# Side-chain preferences of a minibinder against elongation factor Ts

Target, bacterial elongation factor Ts: MQVSTEAIKALREQTSAGIMECKRALQETGGDLAAASSMLRERGYAIAKKKENRSVREGLVECYIHTGGRIGALVEVNCESDFAARTPAFKELAHDLAMQVVAACPRYVSAEDVPEGEEFADEDCLLLQPFIKDPGKTVEDVVTGTVAKVRENIKVRRFVRFALGLDGQDE

Starting design, a 69-residue minibinder: SQRARRRRAERALARRINSGTLSAERLRILLEILLDGAPASRKIVVRALKSKNEVVRREAREVLREAEQ

Co-folded model of the target and the binder:
């Protein structure tokens, strides 16, 4: 089956999968972009599940300071090797997560971090939030996609967010 | 479906934007980051121009004006 360059490019933009993975997914789905995207997402989750218990000791601490310097965040994102930590995909993930923390104000990384008995909304947990830069994805989808791409377990360990108090209280 | 997930996420963001619980500065930062995102994120900013909340309309207008330079 012939697969157009435009279809491959579109699928790569949506999924961040490699060129050959995108081509195979489009071939397997008869050129159906939505079906190919769903197939790659499911494969990413399968890869991530196989790696989920692997120890992570490397990674990046990344920051985002919003224009004006009145709000910013730090995030620690871990992976298995310093090689993965140096990849463009991992660096982009870490930066996007710091931006997400600034924009969406999570309280916890995941639902499992919420204290027992405390009620919470999906928006309180970073991984459950809609990804600000592409709201068709959750933040967990973005992390899982990066695991599939770098082929290593990735954990978002922690974050901290600072905002000038008076600006947050403006009426 | 992927379309359904996108619509649900967009509605959740719209509710947060329009809730009245965000300060003007906080709202502006959120809108600025959304405008730099994918087309779906940018559409949320454009839709904020027609929000029932005057503060949201004002901040969306300012963010879009600054993006035009």
């Amino acid at each position: 089956m012939q697969v157009s360059t435009e279809a491959i490019k579109a699928l790569r933009e949506q999924t961040s999968a490699g060129i050959m993975e995108c081509k195979r997914a489009l071939q397997e789905t008869g050129g159906d972009l939505a079906a190919a995207s769903s197939m790659l997402r499911e494969r990413g989750y399968a890869i991530a599940k196989k790696k989920e218990n692997r120890s992570v000791r490397e990674g990046l601490v990344e920051c985002y300071i919003h224009t004006g310097g009145r709000i910013g965040a730090l995030v620690e994102v871990n992976c298995e090797s310093d090689f993965a930590a140096r990849t463009p995909a991992f660096k982009e993930l870490a930066h996007d997560l710091a931006m997400q923390v600034v924009a969406a104000c999570p309280r916890y990384v995941s639902a499992e971090d919420v204290p027992e008995g405390e009620e919470f909304a999906d928006e309180d947990c970073l991984l459950l939030q809609p990804f600000i830069k592409d709201p068709g994805k959750t933040v967990e989808d973005v992390v899982t996609g990066t695991v599939a791409k770098v082929r290593e377990n990735i954990k978002v360990r922690r974050f901290v967010r600072f905002a000038l108090g008076l600006d947050g209280q403006d009426e | 479906s992927q379309r359904a997930r996108r619509r649900r996420a967009e509605r959740a963001l719209a509710r947060r934007i329009n809730s009245g619980t965000l300060s003007a500065e906080r709202l502006r930062i959120l809108l600025e980051i959304l405008l730099d995102g994918a087309p779906a994120s940018r559409k949320i900013v454009v839709r904020a121009l027609k929000s029932k909340n005057e503060v949201v309309r004002r901040e969306a207008r300012e963010v879009l004006r600054e993006a035009e330079q």

In the starting model, binder helix 1 lay along the target loop around Pro130 to Gly136. Helix 2 covered target His66, Ile71, Met99, Ala103 and Ile132, and the following loop and helix 3 met target Ile132 to Pro135. All structures and binding effects described here came from computation, not experiment. Each variant was made from the working design, the highest-ranked sequence at that point, and compared with it.

## The binder loop and the end of helix 1

Binder Gly37, a loop residue that only grazed target Lys133, was mutated to Glu. The predicted effect on binding was favorable, and the variant became the working design. Glu37 rested against target Met99, while binder Ile33 gained contact with target Val102 and several other contacts shifted. A side chain here probably used surface that glycine left uncovered.

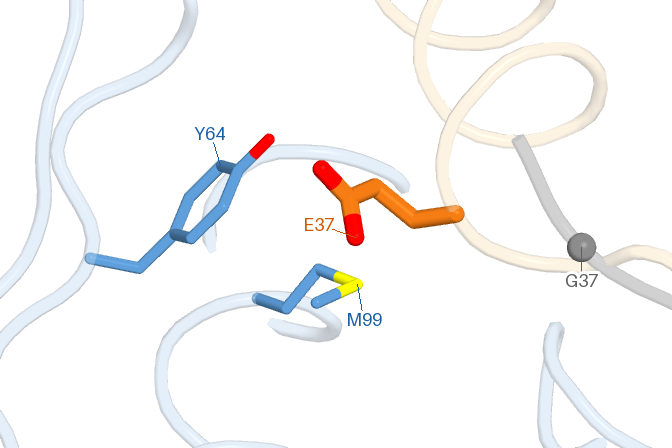
Gly37 to Glu near target Tyr64 and Met99, with the old binder overlaid on the new pose, the old residue gray, the new one orange and target residues blue. Each close-up shows one of several predicted models, with close polar atoms joined by dashes; the text follows the consensus of the predictions, so the two can differ.

Binder Arg16 to Ala removed a helix 1 side chain that hydrogen-bonded to the backbone of target Ala104 and lay against target Glu123. With this mutation, the binder was predicted to fall far short of the working design. No reliable bound arrangement emerged, suggesting that the arginine served as an anchor.

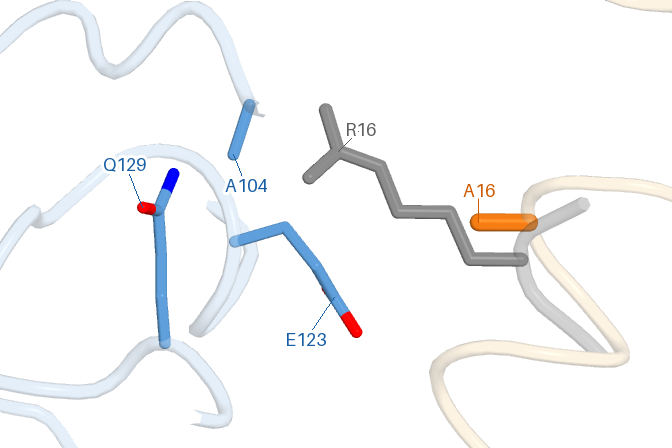
Arg16 to Ala, with target Ala104, Glu123 and Gln129.

Binder Glu37, which touched target Met99, was next mutated to Trp. The prediction was reduced binding. The indole reached target Asp96, Met99, Phe131, Ile132 and Lys133, but binder Ile33 lost target Met99 and binder Arg16 lost target Glu123. The large ring may have won its contacts at the expense of others.

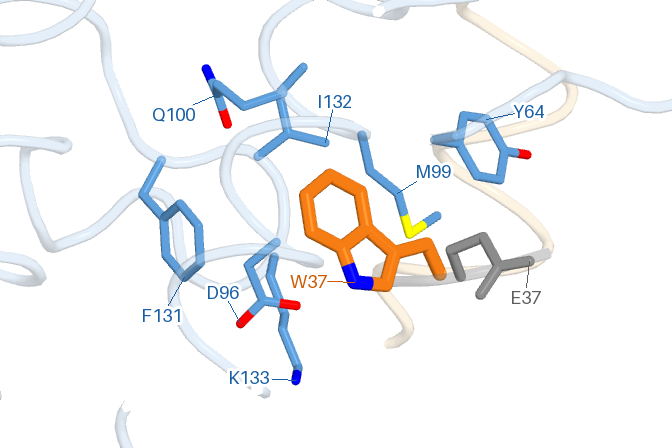
Glu37 to Trp, with target Asp96, Met99, Phe131, Ile132 and Lys133.

Binder Glu37 to Tyr was combined with Ala38 to Tyr, replacing residues that met target Met99 and Lys133, respectively. Computed affinity turned out lower. Tyr37 stayed on target Met99, Tyr38 found no stable partner, and binder Ile33 lost target Val102. Either tyrosine could have been responsible.

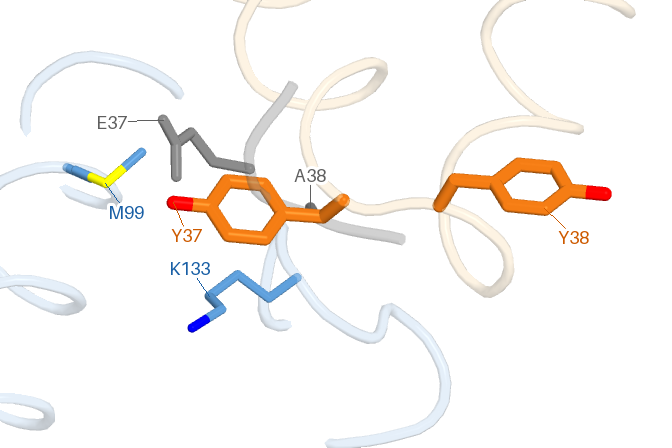
Glu37 to Tyr and Ala38 to Tyr near target Met99 and Lys133, with the old binder overlaid on the new pose.

Binder Glu37 to Tyr, beside target Met99, was also paired with Arg26 to His in helix 2. That arginine touched target Cys105 and Glu171 and sat near the like charge of target Arg161. The complex was expected to form less readily. His26 kept only target Cys105, and Tyr37 again met target Met99. The tyrosine shared with the previous variant was a plausible cause, though it was not tested alone.

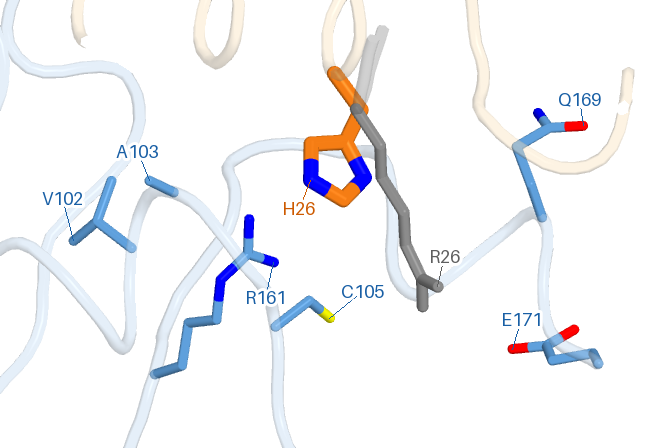
Arg26 to His, with target Cys105, Arg161 and Glu171.

Binder Glu37 to Phe placed a ring without a hydroxyl at the position facing target Met99. Modelled binding strength seemed lower than for the working design, so Glu37 stayed. Phe37 touched target Met99 and Lys133, while binder Ile33 exchanged target Val102 for Ile132. Aromatic residues apparently suited this loop position less well than a flexible polar one.

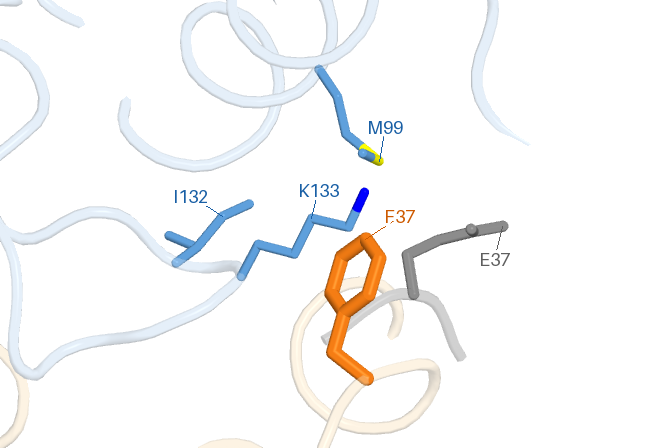
Glu37 to Phe near target Met99, Ile132 and Lys133, with the old binder overlaid on the new pose.

## The middle of helix 2 and the flanking helices

Binder Ile33, nestled among target Tyr64, His66, Met99, Val102 and Ala103, was mutated to Trp. The computed effect was strongly unfavorable. The binder could not be placed on the target with confidence, probably because this largely nonpolar pocket had no room for an indole.

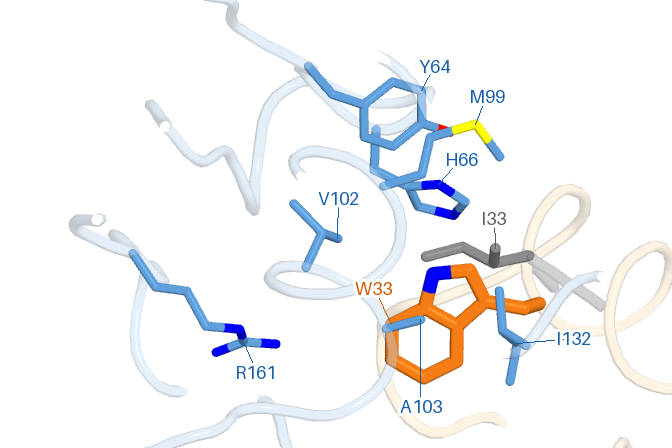
Ile33 to Trp, with target Tyr64, His66, Met99, Val102 and Ala103.

Binder Gln2 to Thr and Glu32 to His were made together. Gln2 had rested on target Ser37, and Glu32 had hydrogen-bonded to target His66. The variant was predicted to underperform the working design by a wide margin. Its bound geometry was uncertain, and the cost could not be assigned to either mutation.

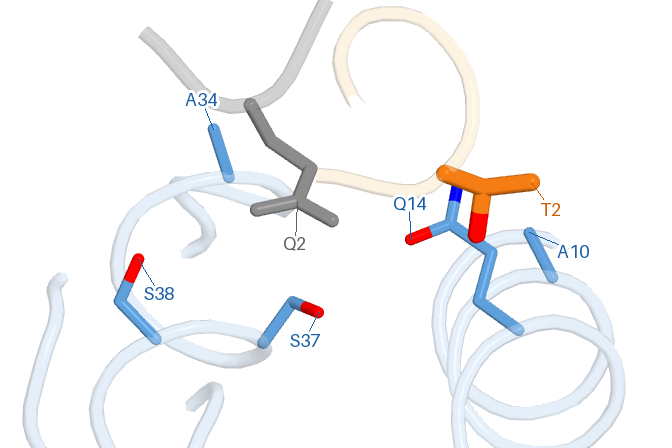
Gln2 to Thr near target Gln14, Ala34, Ser37 and Ser38, with the variant overlaid on the earlier design's pose.

Binder Glu10 to Leu and Glu32 to Phe replaced two acidic residues, the first brushing target Pro135 and the second bonded to target His66. The prediction was sharply reduced binding, with no dependable model of the complex. Phenylalanine cannot make the hydrogen bond that Glu32 supplied, which may have mattered, although Leu10 could also have contributed.

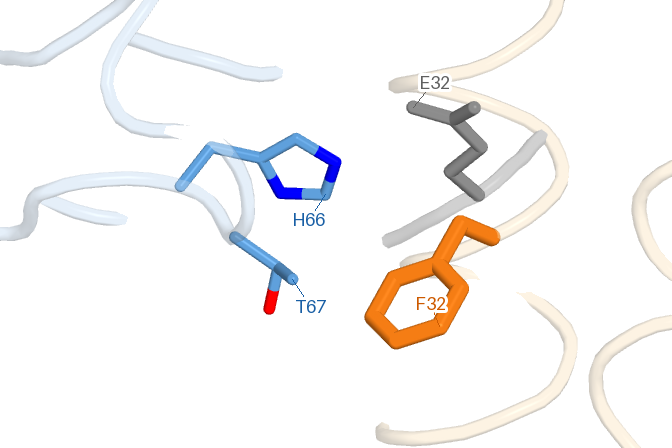
Glu32 to Phe, with target His66 and Thr67.

Binder Ala40, in helix 3 and in marginal contact with target Lys133, was mutated to Pro. Predicted affinity was essentially unchanged, and the mutation was not carried forward. Pro40 was equally peripheral, although binder Ile33 lost target Val102. Proline is often tolerated at the start of a helix, which may explain the neutral result.

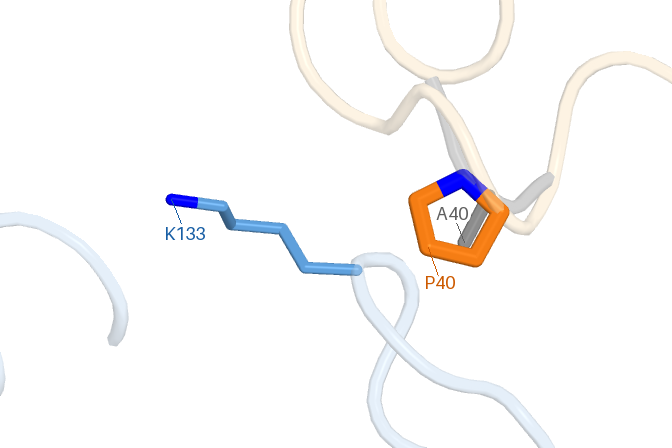
Ala40 to Pro, with target Lys133.

Binder Ile33 to Phe put a smaller aromatic residue than Trp among target Tyr64, His66, Met99, Val102 and Ala103. The complex was expected to form far less readily, and again no trustworthy placement was found. Together, the two rings suggested that the pocket needed a compact aliphatic shape as well as hydrophobicity.

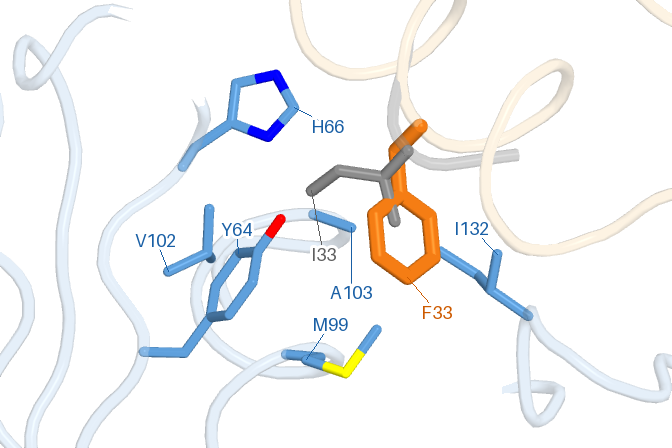
Ile33 to Phe, with target Tyr64, His66, Met99, Val102, Ala103 and Ile132.

## The faces toward target His66, Cys105 and the Pro135 loop

Binder Arg26 to Gln was combined with Ile29 to Thr. Arg26 had touched target Cys105 and Glu171 close to target Arg161, and Ile29 had lain on target His66 and Ile71. Modelled binding strength seemed higher, and both mutations entered the working design. Gln26 kept target Cys105, Thr29 kept both of its partners, and binder Ser41 gained target Pro135. Relief of charge repulsion may have helped, but neither mutation was isolated, and replacing Arg26 had not been enough in the variant with His26 and Tyr37.

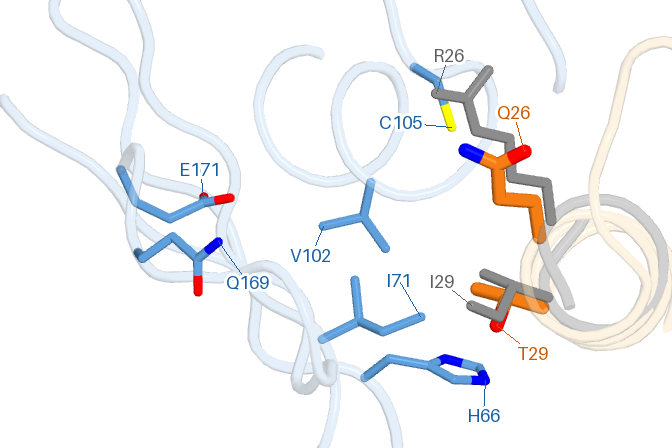
Arg26 to Gln and Ile29 to Thr, with target His66, Ile71, Cys105 and Glu171.

Binder Arg6 to Met and Arg16 to Glu both altered helix 1. Arg6 had formed a salt bridge with target Asp134 and touched target Gly136, while Arg16 had engaged target Ala104 and Glu123. The predicted effect was highly unfavorable. Met6 and Glu16 remained against target Gly136 and Glu123, respectively, but the salt bridge and the backbone hydrogen bond were gone. These losses, and the pairing of two acidic side chains, could each have contributed.

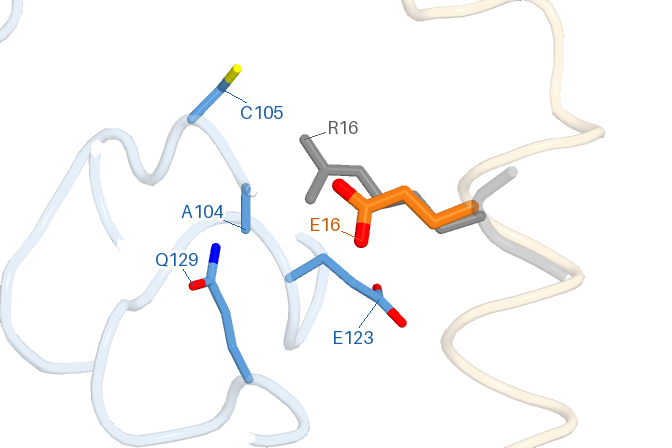
Arg16 to Glu, with target Ala104, Cys105, Glu123 and Gln129.

Binder Glu32, the hydrogen-bond partner of target His66, was then mutated alone to Val. This binder was computed to perform far below the working design. Val32 touched the histidine without bonding to it, and binder Glu10 lost its backbone hydrogen bond and packing with target Pro135. Nonpolar contact apparently could not replace the polar interaction, in line with both earlier variants lacking Glu32.

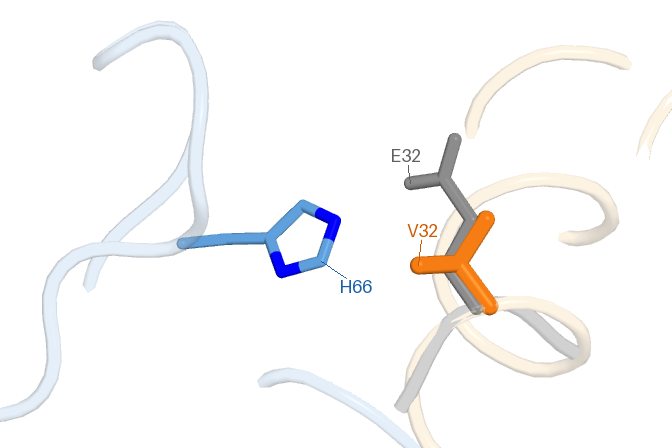
Glu32 to Val, with target His66.

Binder Glu37 to Gln exchanged the carboxylate beside target Met99 for a neutral amide of similar size. The prediction was greatly enhanced binding, and Gln37 joined the working design. It lay against target Lys133, which binder Ala38 no longer contacted. Binder Glu10 gained target Gly136, and binder Glu25 lost a salt bridge to target Arg70. These shifts did not explain so large a gain, though an amide may cost less than a charge to withdraw from water.

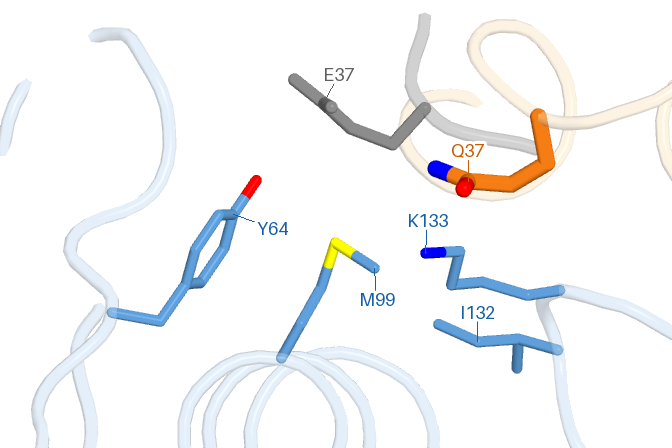
Glu37 to Gln, with target Tyr64, Met99, Ile132 and Lys133.

Binder Ala9 to Ile and Leu30 to Met changed residues that touched target Gly136 and Ala103, respectively. Computed affinity turned out higher, and both were kept. Ile9 spread across target Pro130, Gly136, Lys137 and Thr138, while Met30 reached target Ala104 as well as Ala103. Broader nonpolar packing was the likely reason, although the share of each mutation was unknown.

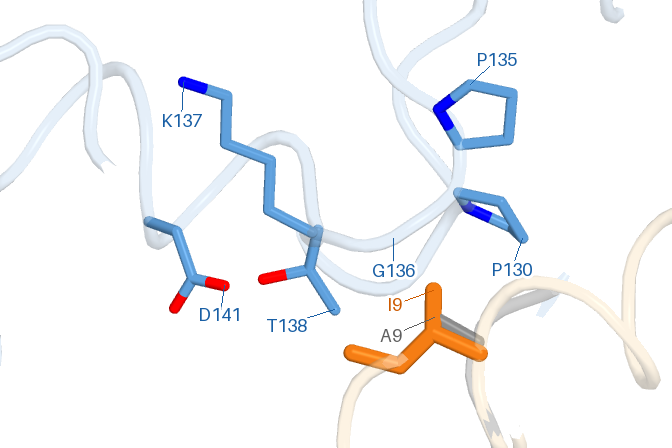
Ala9 to Ile, with target Pro130, Gly136, Lys137 and Thr138.

## The interface as a whole

The highest-ranked design carried Ile9, Gln26, Thr29, Met30 and Gln37. It was predicted to bind far better than the starting design, with a confidently modelled interface.

Final sequence: SQRARRRRIERALARRINSGTLSAEQLRTMLEILLDQAPASRKIVVRALKSKNEVVRREAREVLREAEQ

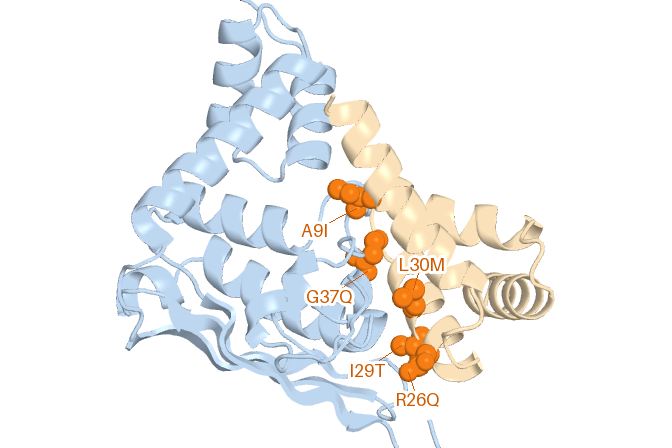
The final complex, with the target pale blue, the binder pale orange and side chains that differ from the start as orange spheres.

The predictions favored a binder built around three residues: a compact aliphatic Ile33 in the pocket by target Met99 and Ala103, Glu32 hydrogen-bonded to target His66, and Arg16 reaching the backbone of target Ala104. At binder position 37 they preferred a neutral, flexible polar side chain, with Gln well ahead of Glu. Two further preferences were supported only as pairs: neutral polar Gln26 with Thr29, and nonpolar Ile9 with Met30. Binder position 40 accepted either Ala or Pro.

The predictions disfavored aromatic rings at binder positions 33 and 37, even where a ring touched more of the target, and every variant that gave up Arg16 or Glu32.